The binder covers a largely helical face of a YCII-related domain-containing protein from Croceicoccus, where hydrophobic side chains lie between acidic and basic ones. The binder is a nanobody, numbered sequentially rather than by an antibody scheme. All structures and outcomes here are computed predictions, and none comes from an assay.

Target sequence, possibly one domain of the protein: MFILDITYTAPTERMDELLPDHVAWLEKGRDAGRFVAWGRKVPRTGGMVFAVGVRVEIEAEAQRDPFVANGAASVTVIEFDAKFAAEGLEALRR

Starting nanobody: EVQLVESGGGVVQPGGSLRLSCVASRIDISDHSMAWYRQTPGNQRDWLATISFDGTTNYADSVKGRFTVSRDNAKNTVYLQMNSLRPEDTALYYCRDLDLLYWGQGTLVTVSS

Predicted starting complex, target first:
């Protein structure tokens, strides 16, 4: 399991301009079965994407995020070895 | 079932105006980013305007100054005010929830004399 820890480095207006492209990237990853959850950080400083796959491929996908590719955000790929997941959250242990 | 239902499309002459509505059901969109797209036959859906969850708006260059996106969270509704319409604006117009990636079914706008 991987977490794409996305931190905004541009103003919120710029993030909103890129949002449709970012959403297209999310949709592609969801449809491929690569992205299993995502959301905005609270407070609004970035986002997180929960991903399954192999590290080299997930790192490559993180760089294809339009937020990252356009220099509007940075991303850290965190590998998470899930030891426990509650019933209904088994996807976290992939 | 979650639905986004667009309405307000119709036939209008060049230079005219229309206001589109998008009503959401079975979800609360008040903290979601919402967008309008349009599609002509044989082409992909083109992004037009976004209204973010905090009220910030953004527009494609082709519609800046003519189209205005707004929202009424009490009515769970997003609007697109379209002014100074041109024949090139003839398309099927879609509302989209950008947080959940849901599409509406579309409403047809025809601009012709």

The target's helices present Leu19, Pro20 and Val23, flanked by acidic Asp16, Glu17 and Glu27. Strands supply Trp38 and Arg40, and a loop supplies Arg44. Each trial edits the incumbent, the best nanobody so far, and is compared with it.

Trial 1. What do Ser33→Leu in CDR1 and Arg96→His and Leu101→Ile in CDR3 do together? Ser33 grazes target Leu19, Arg96 forms a salt bridge with target Glu27, and Leu101 rests against target Val23, Glu27 and Trp38.

Result: The calculation disfavors the set and finds no reliable pose. Histidine, shorter and mostly neutral, probably gives up the salt bridge, but no edit can be singled out.

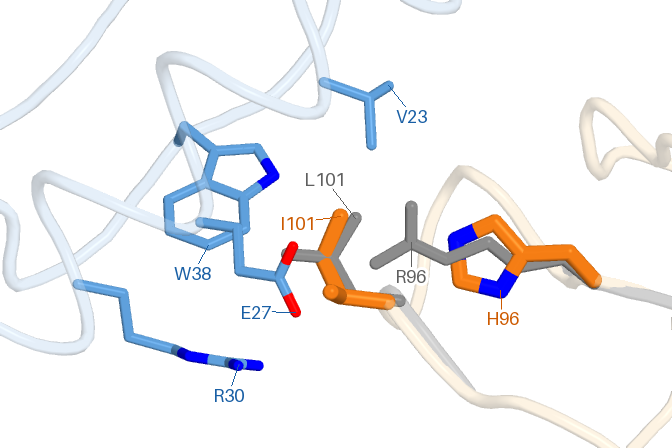
Leu101→Ile and Arg96→His overlaid on the earlier pose near target Val23, Glu27, Arg30 and Trp38, with old side chains gray, new ones orange and target residues blue. Dashes in these pictures mark polar contacts in a single prediction; the text follows the consensus of the predictions, so the two can differ.

Trial 2. What follows from Asp99→Gly in CDR3, where the aspartate forms a salt bridge with target Arg40?

Result: The edit is strongly disfavored, leaving the binder's placement uncertain. Glycine removes the charge and adds flexibility, and either could unsettle the loop.

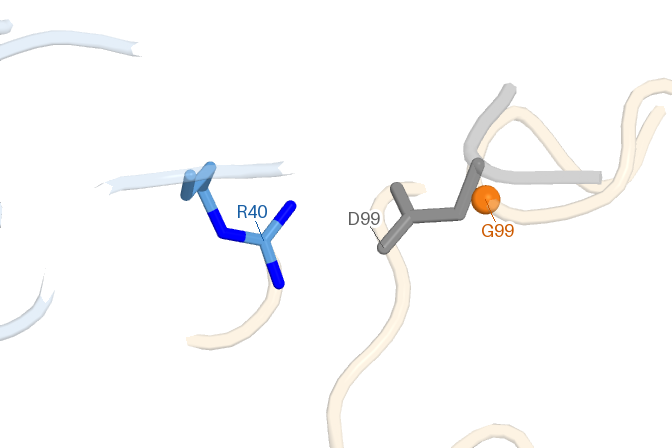
Asp99→Gly overlaid on the earlier pose beside target Arg40.

Trial 3. How does Ser33→Asn fare, given that the serine only brushes target Leu19?

Result: The calculation strongly favors it, and Asn33 joins the incumbent. The longer side chain lies against Leu19, plausibly filling space that serine leaves open. Binder Leu101 also reaches target Arg30, while binder Asn58 loses contact with target Asp16.

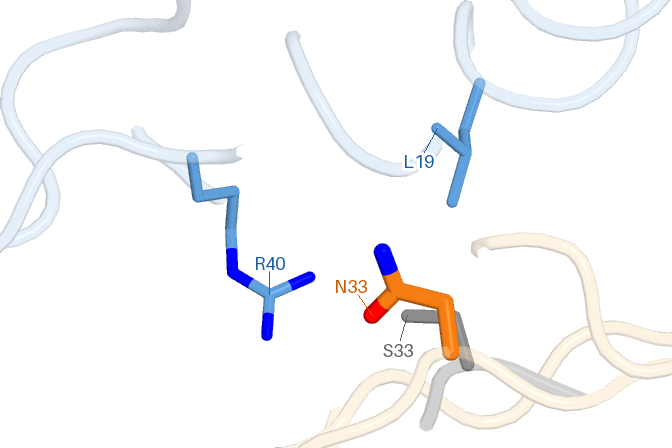
Ser33→Asn with target Leu19 and Arg40.

Trial 4. What happens with Ser52→Phe in CDR2, where the serine now lightly touches target Asp16?

Result: This is heavily disfavored, and no dependable pose emerges. A bulky ring that cannot donate a hydrogen bond probably fits poorly beside the carboxylate.

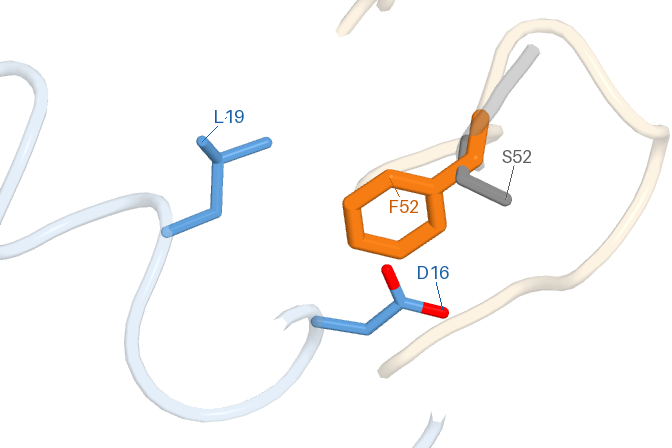
Ser52→Phe with target Asp16 and Leu19.

Trial 5. What does Leu100→Arg do in CDR3, where the leucine skims target Arg30?

Result: The calculation is indifferent, so Leu100 stays. The arginine finds no lasting partner, suggesting a peripheral position. Binder Asp99 loses a backbone hydrogen bond to target Trp38 at no evident cost.

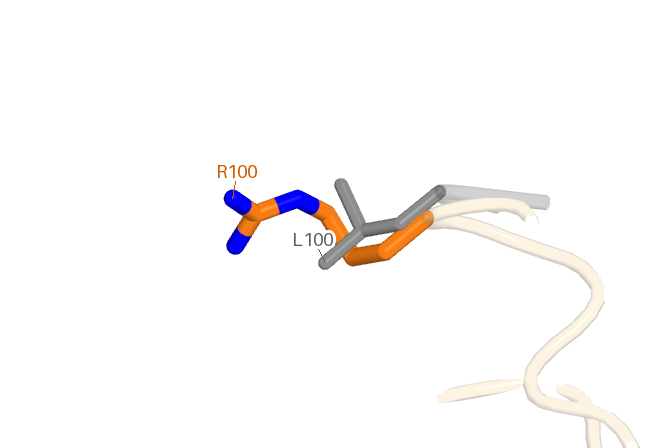
Leu100→Arg, with no target residue close enough to draw.

Trial 6. How is Arg96→Pro received, at the position that pairs with target Glu27?

Result: It is strongly disfavored, with no trustworthy pose. Proline cannot make the salt bridge and may also distort the base of CDR3.

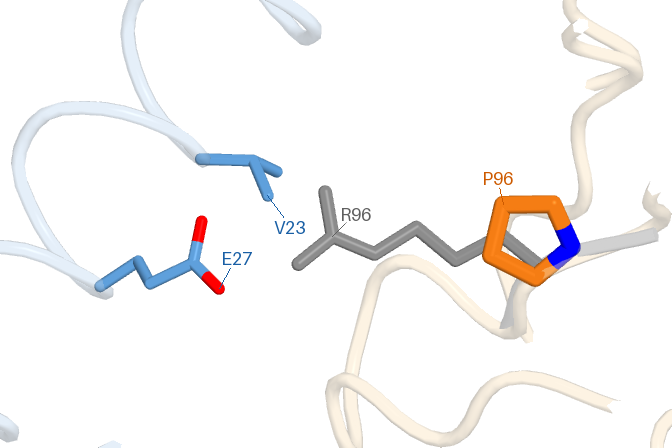
Arg96→Pro overlaid on the earlier pose near target Val23 and Glu27.

Trial 7. What comes of Leu101→Met, where the leucine nestles against target Val23, Glu27, Arg30 and Trp38?

Result: The calculation disfavors it by a wide margin. Methionine keeps those neighbors and adds target Leu26, while binder Asp99 loses its backbone bond to Trp38. That loss was tolerated in trial 5, so the contacts do not explain the drop. Leucine's branched, less flexible shape may fit better.

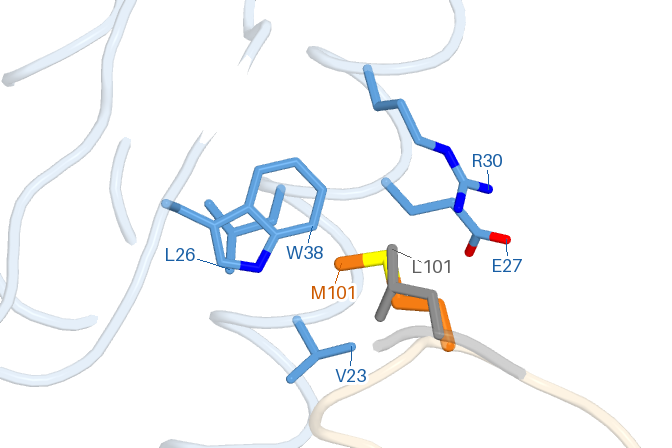
Leu101→Met among target Val23, Leu26, Glu27, Arg30 and Trp38.

Trial 8. What about Asp54→Leu in CDR2? The aspartate forms a salt bridge with target Arg44 but also sits near the like charge of target Asp16.

Result: The swap is strongly disfavored. Leucine merely grazes target Thr12, so the lost bridge appears to outweigh any relief from repulsion.

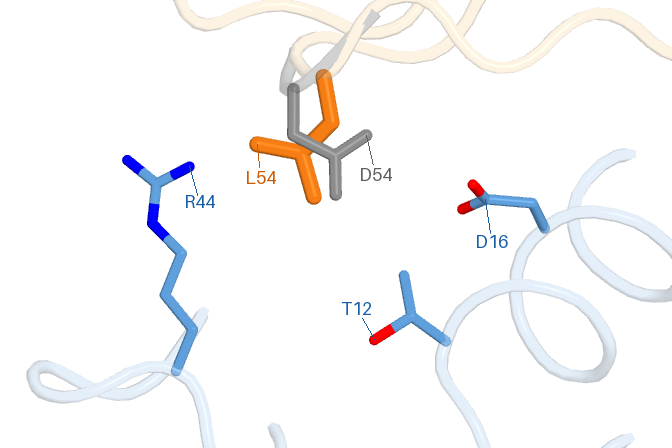
Asp54→Leu with target Thr12, Asp16 and Arg44.

Trial 9. How do Asp31→Tyr, Leu98→Arg and Leu101→Arg fare together? In CDR1, Asp31 makes a backbone hydrogen bond with target Arg40. In CDR3, Leu98 covers target Leu19 and Val23, and Leu101 adjoins target Val23, Glu27, Arg30 and Trp38.

Result: The trio is heavily disfavored and cannot be placed with confidence. Pressing charges onto hydrophobic surface is a likely cause, though the effects cannot be separated.

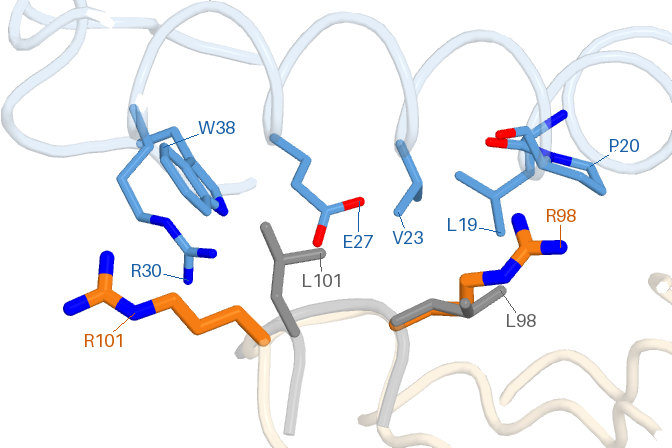
Leu98→Arg and Leu101→Arg overlaid on the earlier pose near target Leu19, Pro20, Val23, Glu27, Arg30 and Trp38.

Trial 10. What does Leu98→Ile do where the leucine meets target Leu19 and Val23?

Result: The calculation disfavors it. Isoleucine touches the same residues, so the contacts offer no explanation. Branching nearer the backbone may be awkward here.

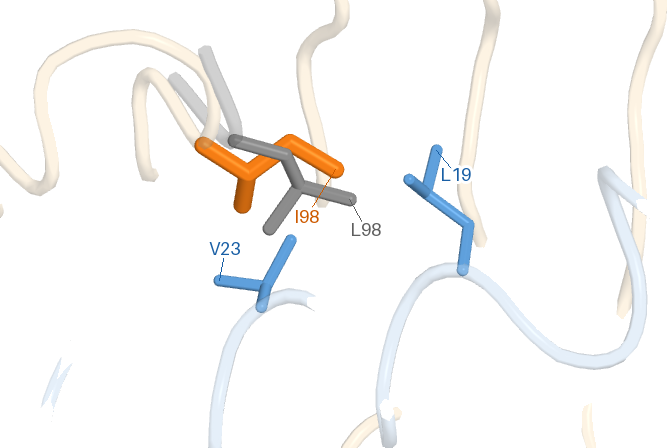
Leu98→Ile with target Leu19 and Val23.

Trial 11. What does Leu98→Phe do at that same spot on target Leu19 and Val23?

Result: The calculation favors it, and Phe98 is carried forward. The ring keeps both contacts and adds target Pro20, plausibly covering more of the hydrophobic patch.

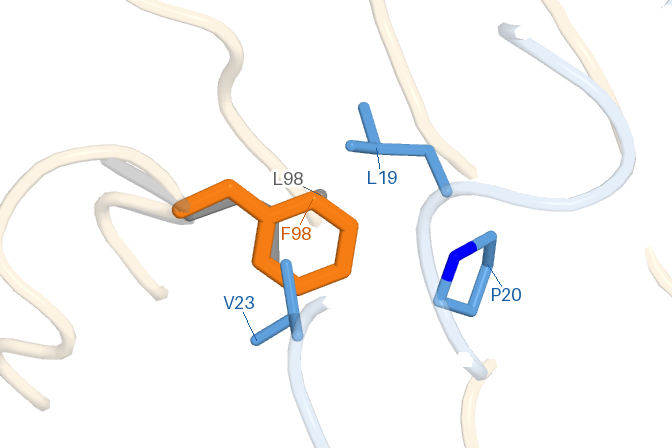
Leu98→Phe with target Leu19, Pro20 and Val23.

Trial 12. What follows from Asp31→Asn, Asp99→Arg and Leu101→Pro? Both aspartates engage target Arg40, Asp99 also has a backbone bond to target Trp38, and Leu101 contacts target Val23, Leu26, Glu27, Arg30 and Trp38.

Result: The combination is strongly disfavored, with no reliable pose. Arg99 would face a like charge and proline could bend CDR3, but neither effect is isolated.

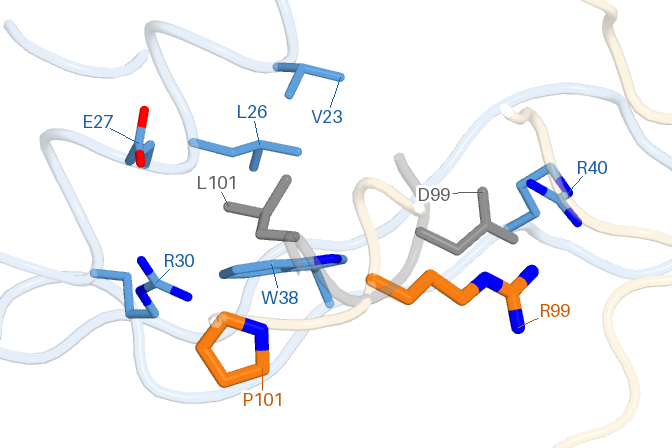
Leu101→Pro and Asp99→Arg overlaid on the earlier pose near target Val23, Leu26, Glu27, Arg30, Trp38 and Arg40.

Trial 13. How does Ile29→Val fare in CDR1, where the isoleucine has no persistent target contact?

Result: It is neither favored nor disfavored, and Ile29 remains. Valine also stays off the target. Binder Asp31 gains a salt bridge to target Arg40 and binder Leu101 loses target Val23, changes that may offset each other.

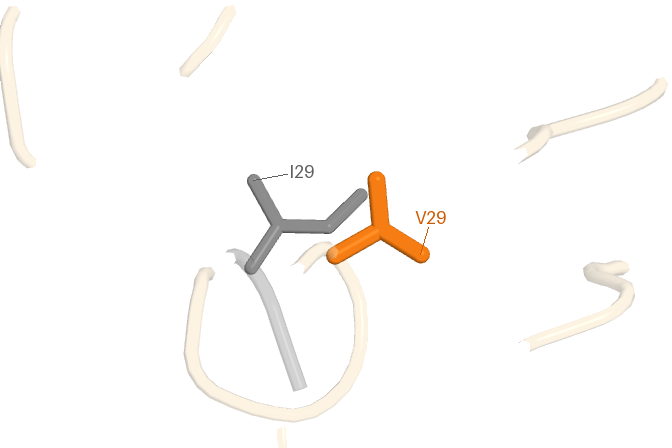
Ile29→Val, with no target residue close enough to draw.

Trial 14. What do Ser30→Gly in CDR1 and Phe53→Thr and Thr56→Asn in CDR2 do together? Ser30 has no regular target partner, Phe53 leans on target Arg40 and Arg44, and Thr56 brushes target Asp16.

Result: The set is favored by the calculation, and all three enter the incumbent. Gly30 stays off the target and Thr53 only skims the arginines. Asn56 and binder Ser52 both lie against Asp16 and hydrogen-bond to it, while binder Asp54 gains a hydrogen bond to target Thr12. This polar network may explain the gain, but no single edit can take the credit.

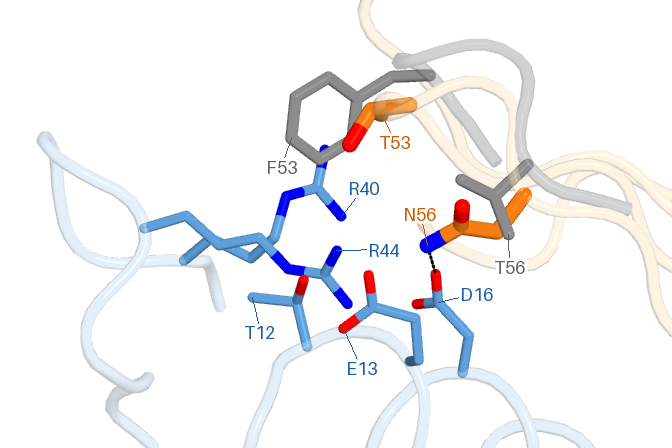
Phe53→Thr and Thr56→Asn with target Thr12, Glu13, Asp16, Arg40 and Arg44.

Trial 15. What comes of Thr53→Ser, where the threonine lightly touches target Arg40 and Arg44?

Result: The calculation sees little difference, so Thr53 is kept. Serine grazes only Arg40, and binder Asp54 loses its bond to target Thr12, suggesting that neither the methyl group nor that bond matters much.

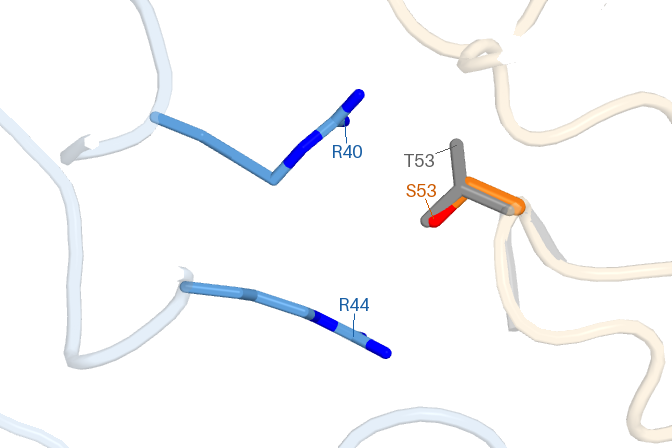
Thr53→Ser with target Arg40 and Arg44.

Trial 16. What happens with Phe98→Leu, now that the ring spans target Leu19, Pro20 and Val23?

Result: The two come out about level, and Phe98 stays. Leucine gives up Pro20, and binder Leu101 slips off Val23. The ring's advantage in trial 11 may therefore be modest or depend on the surrounding sequence.

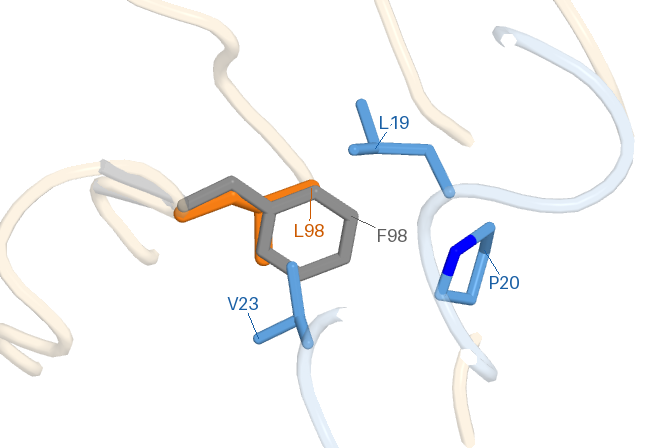
Phe98→Leu with target Leu19, Pro20 and Val23.

Trial 17. How do Asp31→Ser, Asn56→Gly and Leu101→Pro fare? Asp31 has its backbone bond to target Arg40, Asn56 hydrogen-bonds to target Asp16, and Leu101 sits against target Val23, Glu27, Arg30 and Trp38.

Result: The calculation strongly disfavors them and yields no convincing pose. Glycine removes the amide facing Asp16 and proline probably disrupts packing, but their shares are unknown.

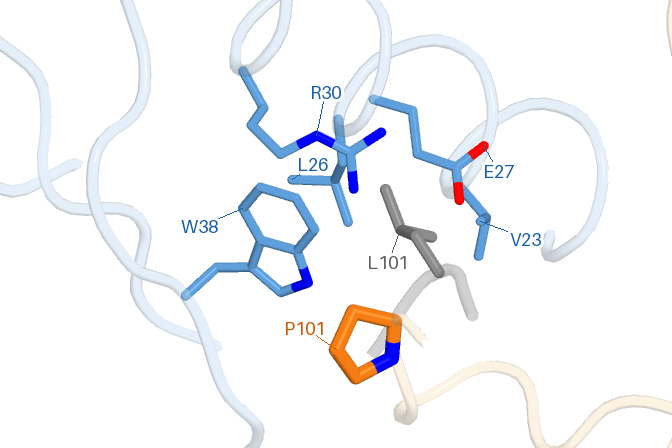
Leu101→Pro overlaid on the earlier pose near target Val23, Leu26, Glu27, Arg30 and Trp38.

The best design overall comes from trial 14 and carries Ser30→Gly, Ser33→Asn, Phe53→Thr, Thr56→Asn and Leu98→Phe. The calculation strongly favors it over the start and predicts its interface with confidence.

Final nanobody: EVQLVESGGGVVQPGGSLRLSCVASRIDIGDHNMAWYRQTPGNQRDWLATISTDGNTNYADSVKGRFTVSRDNAKNTVYLQMNSLRPEDTALYYCRDFDLLYWGQGTLVTVSS

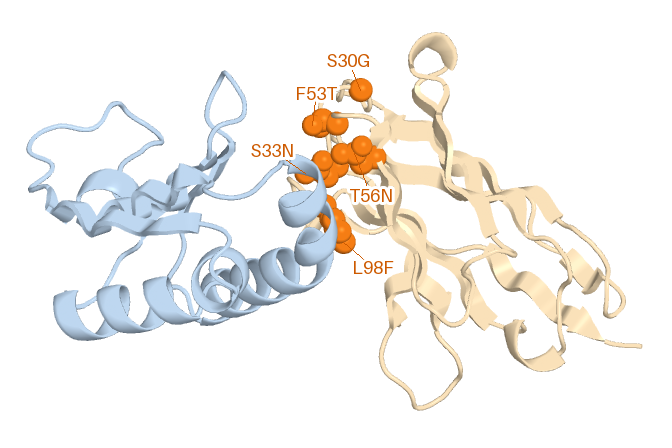
The whole final complex, with the target pale blue, the binder pale orange and side chains that differ from the start as orange spheres.

Against this target, the predictions favor a hydrophobic center bordered by matched charges. Binder position 98 suits phenylalanine or leucine over target Leu19 and Val23, with Asn33 against Leu19 and framework Trp47 on target Pro20. Position 101 does best with leucine beside target Val23 and Trp38. Around this center, binder Arg96 pairs with target Glu27, Asp99 with target Arg40 and Asp54 with target Arg44, while binder Asp31 adds a backbone bond to Arg40. Compact hydrogen-bond donors, binder Ser52 and Asn56, suit target Asp16.

Binder positions 29 and 100 tolerate the edits tried, and 53 accepts threonine or serine. The predictions argue against removing those three salt bridges, placing a bulky ring at 52, or using isoleucine at 98 or methionine at 101. Arginine at 98 or 101 and proline at 101 also look unpromising, though they appear only alongside other edits.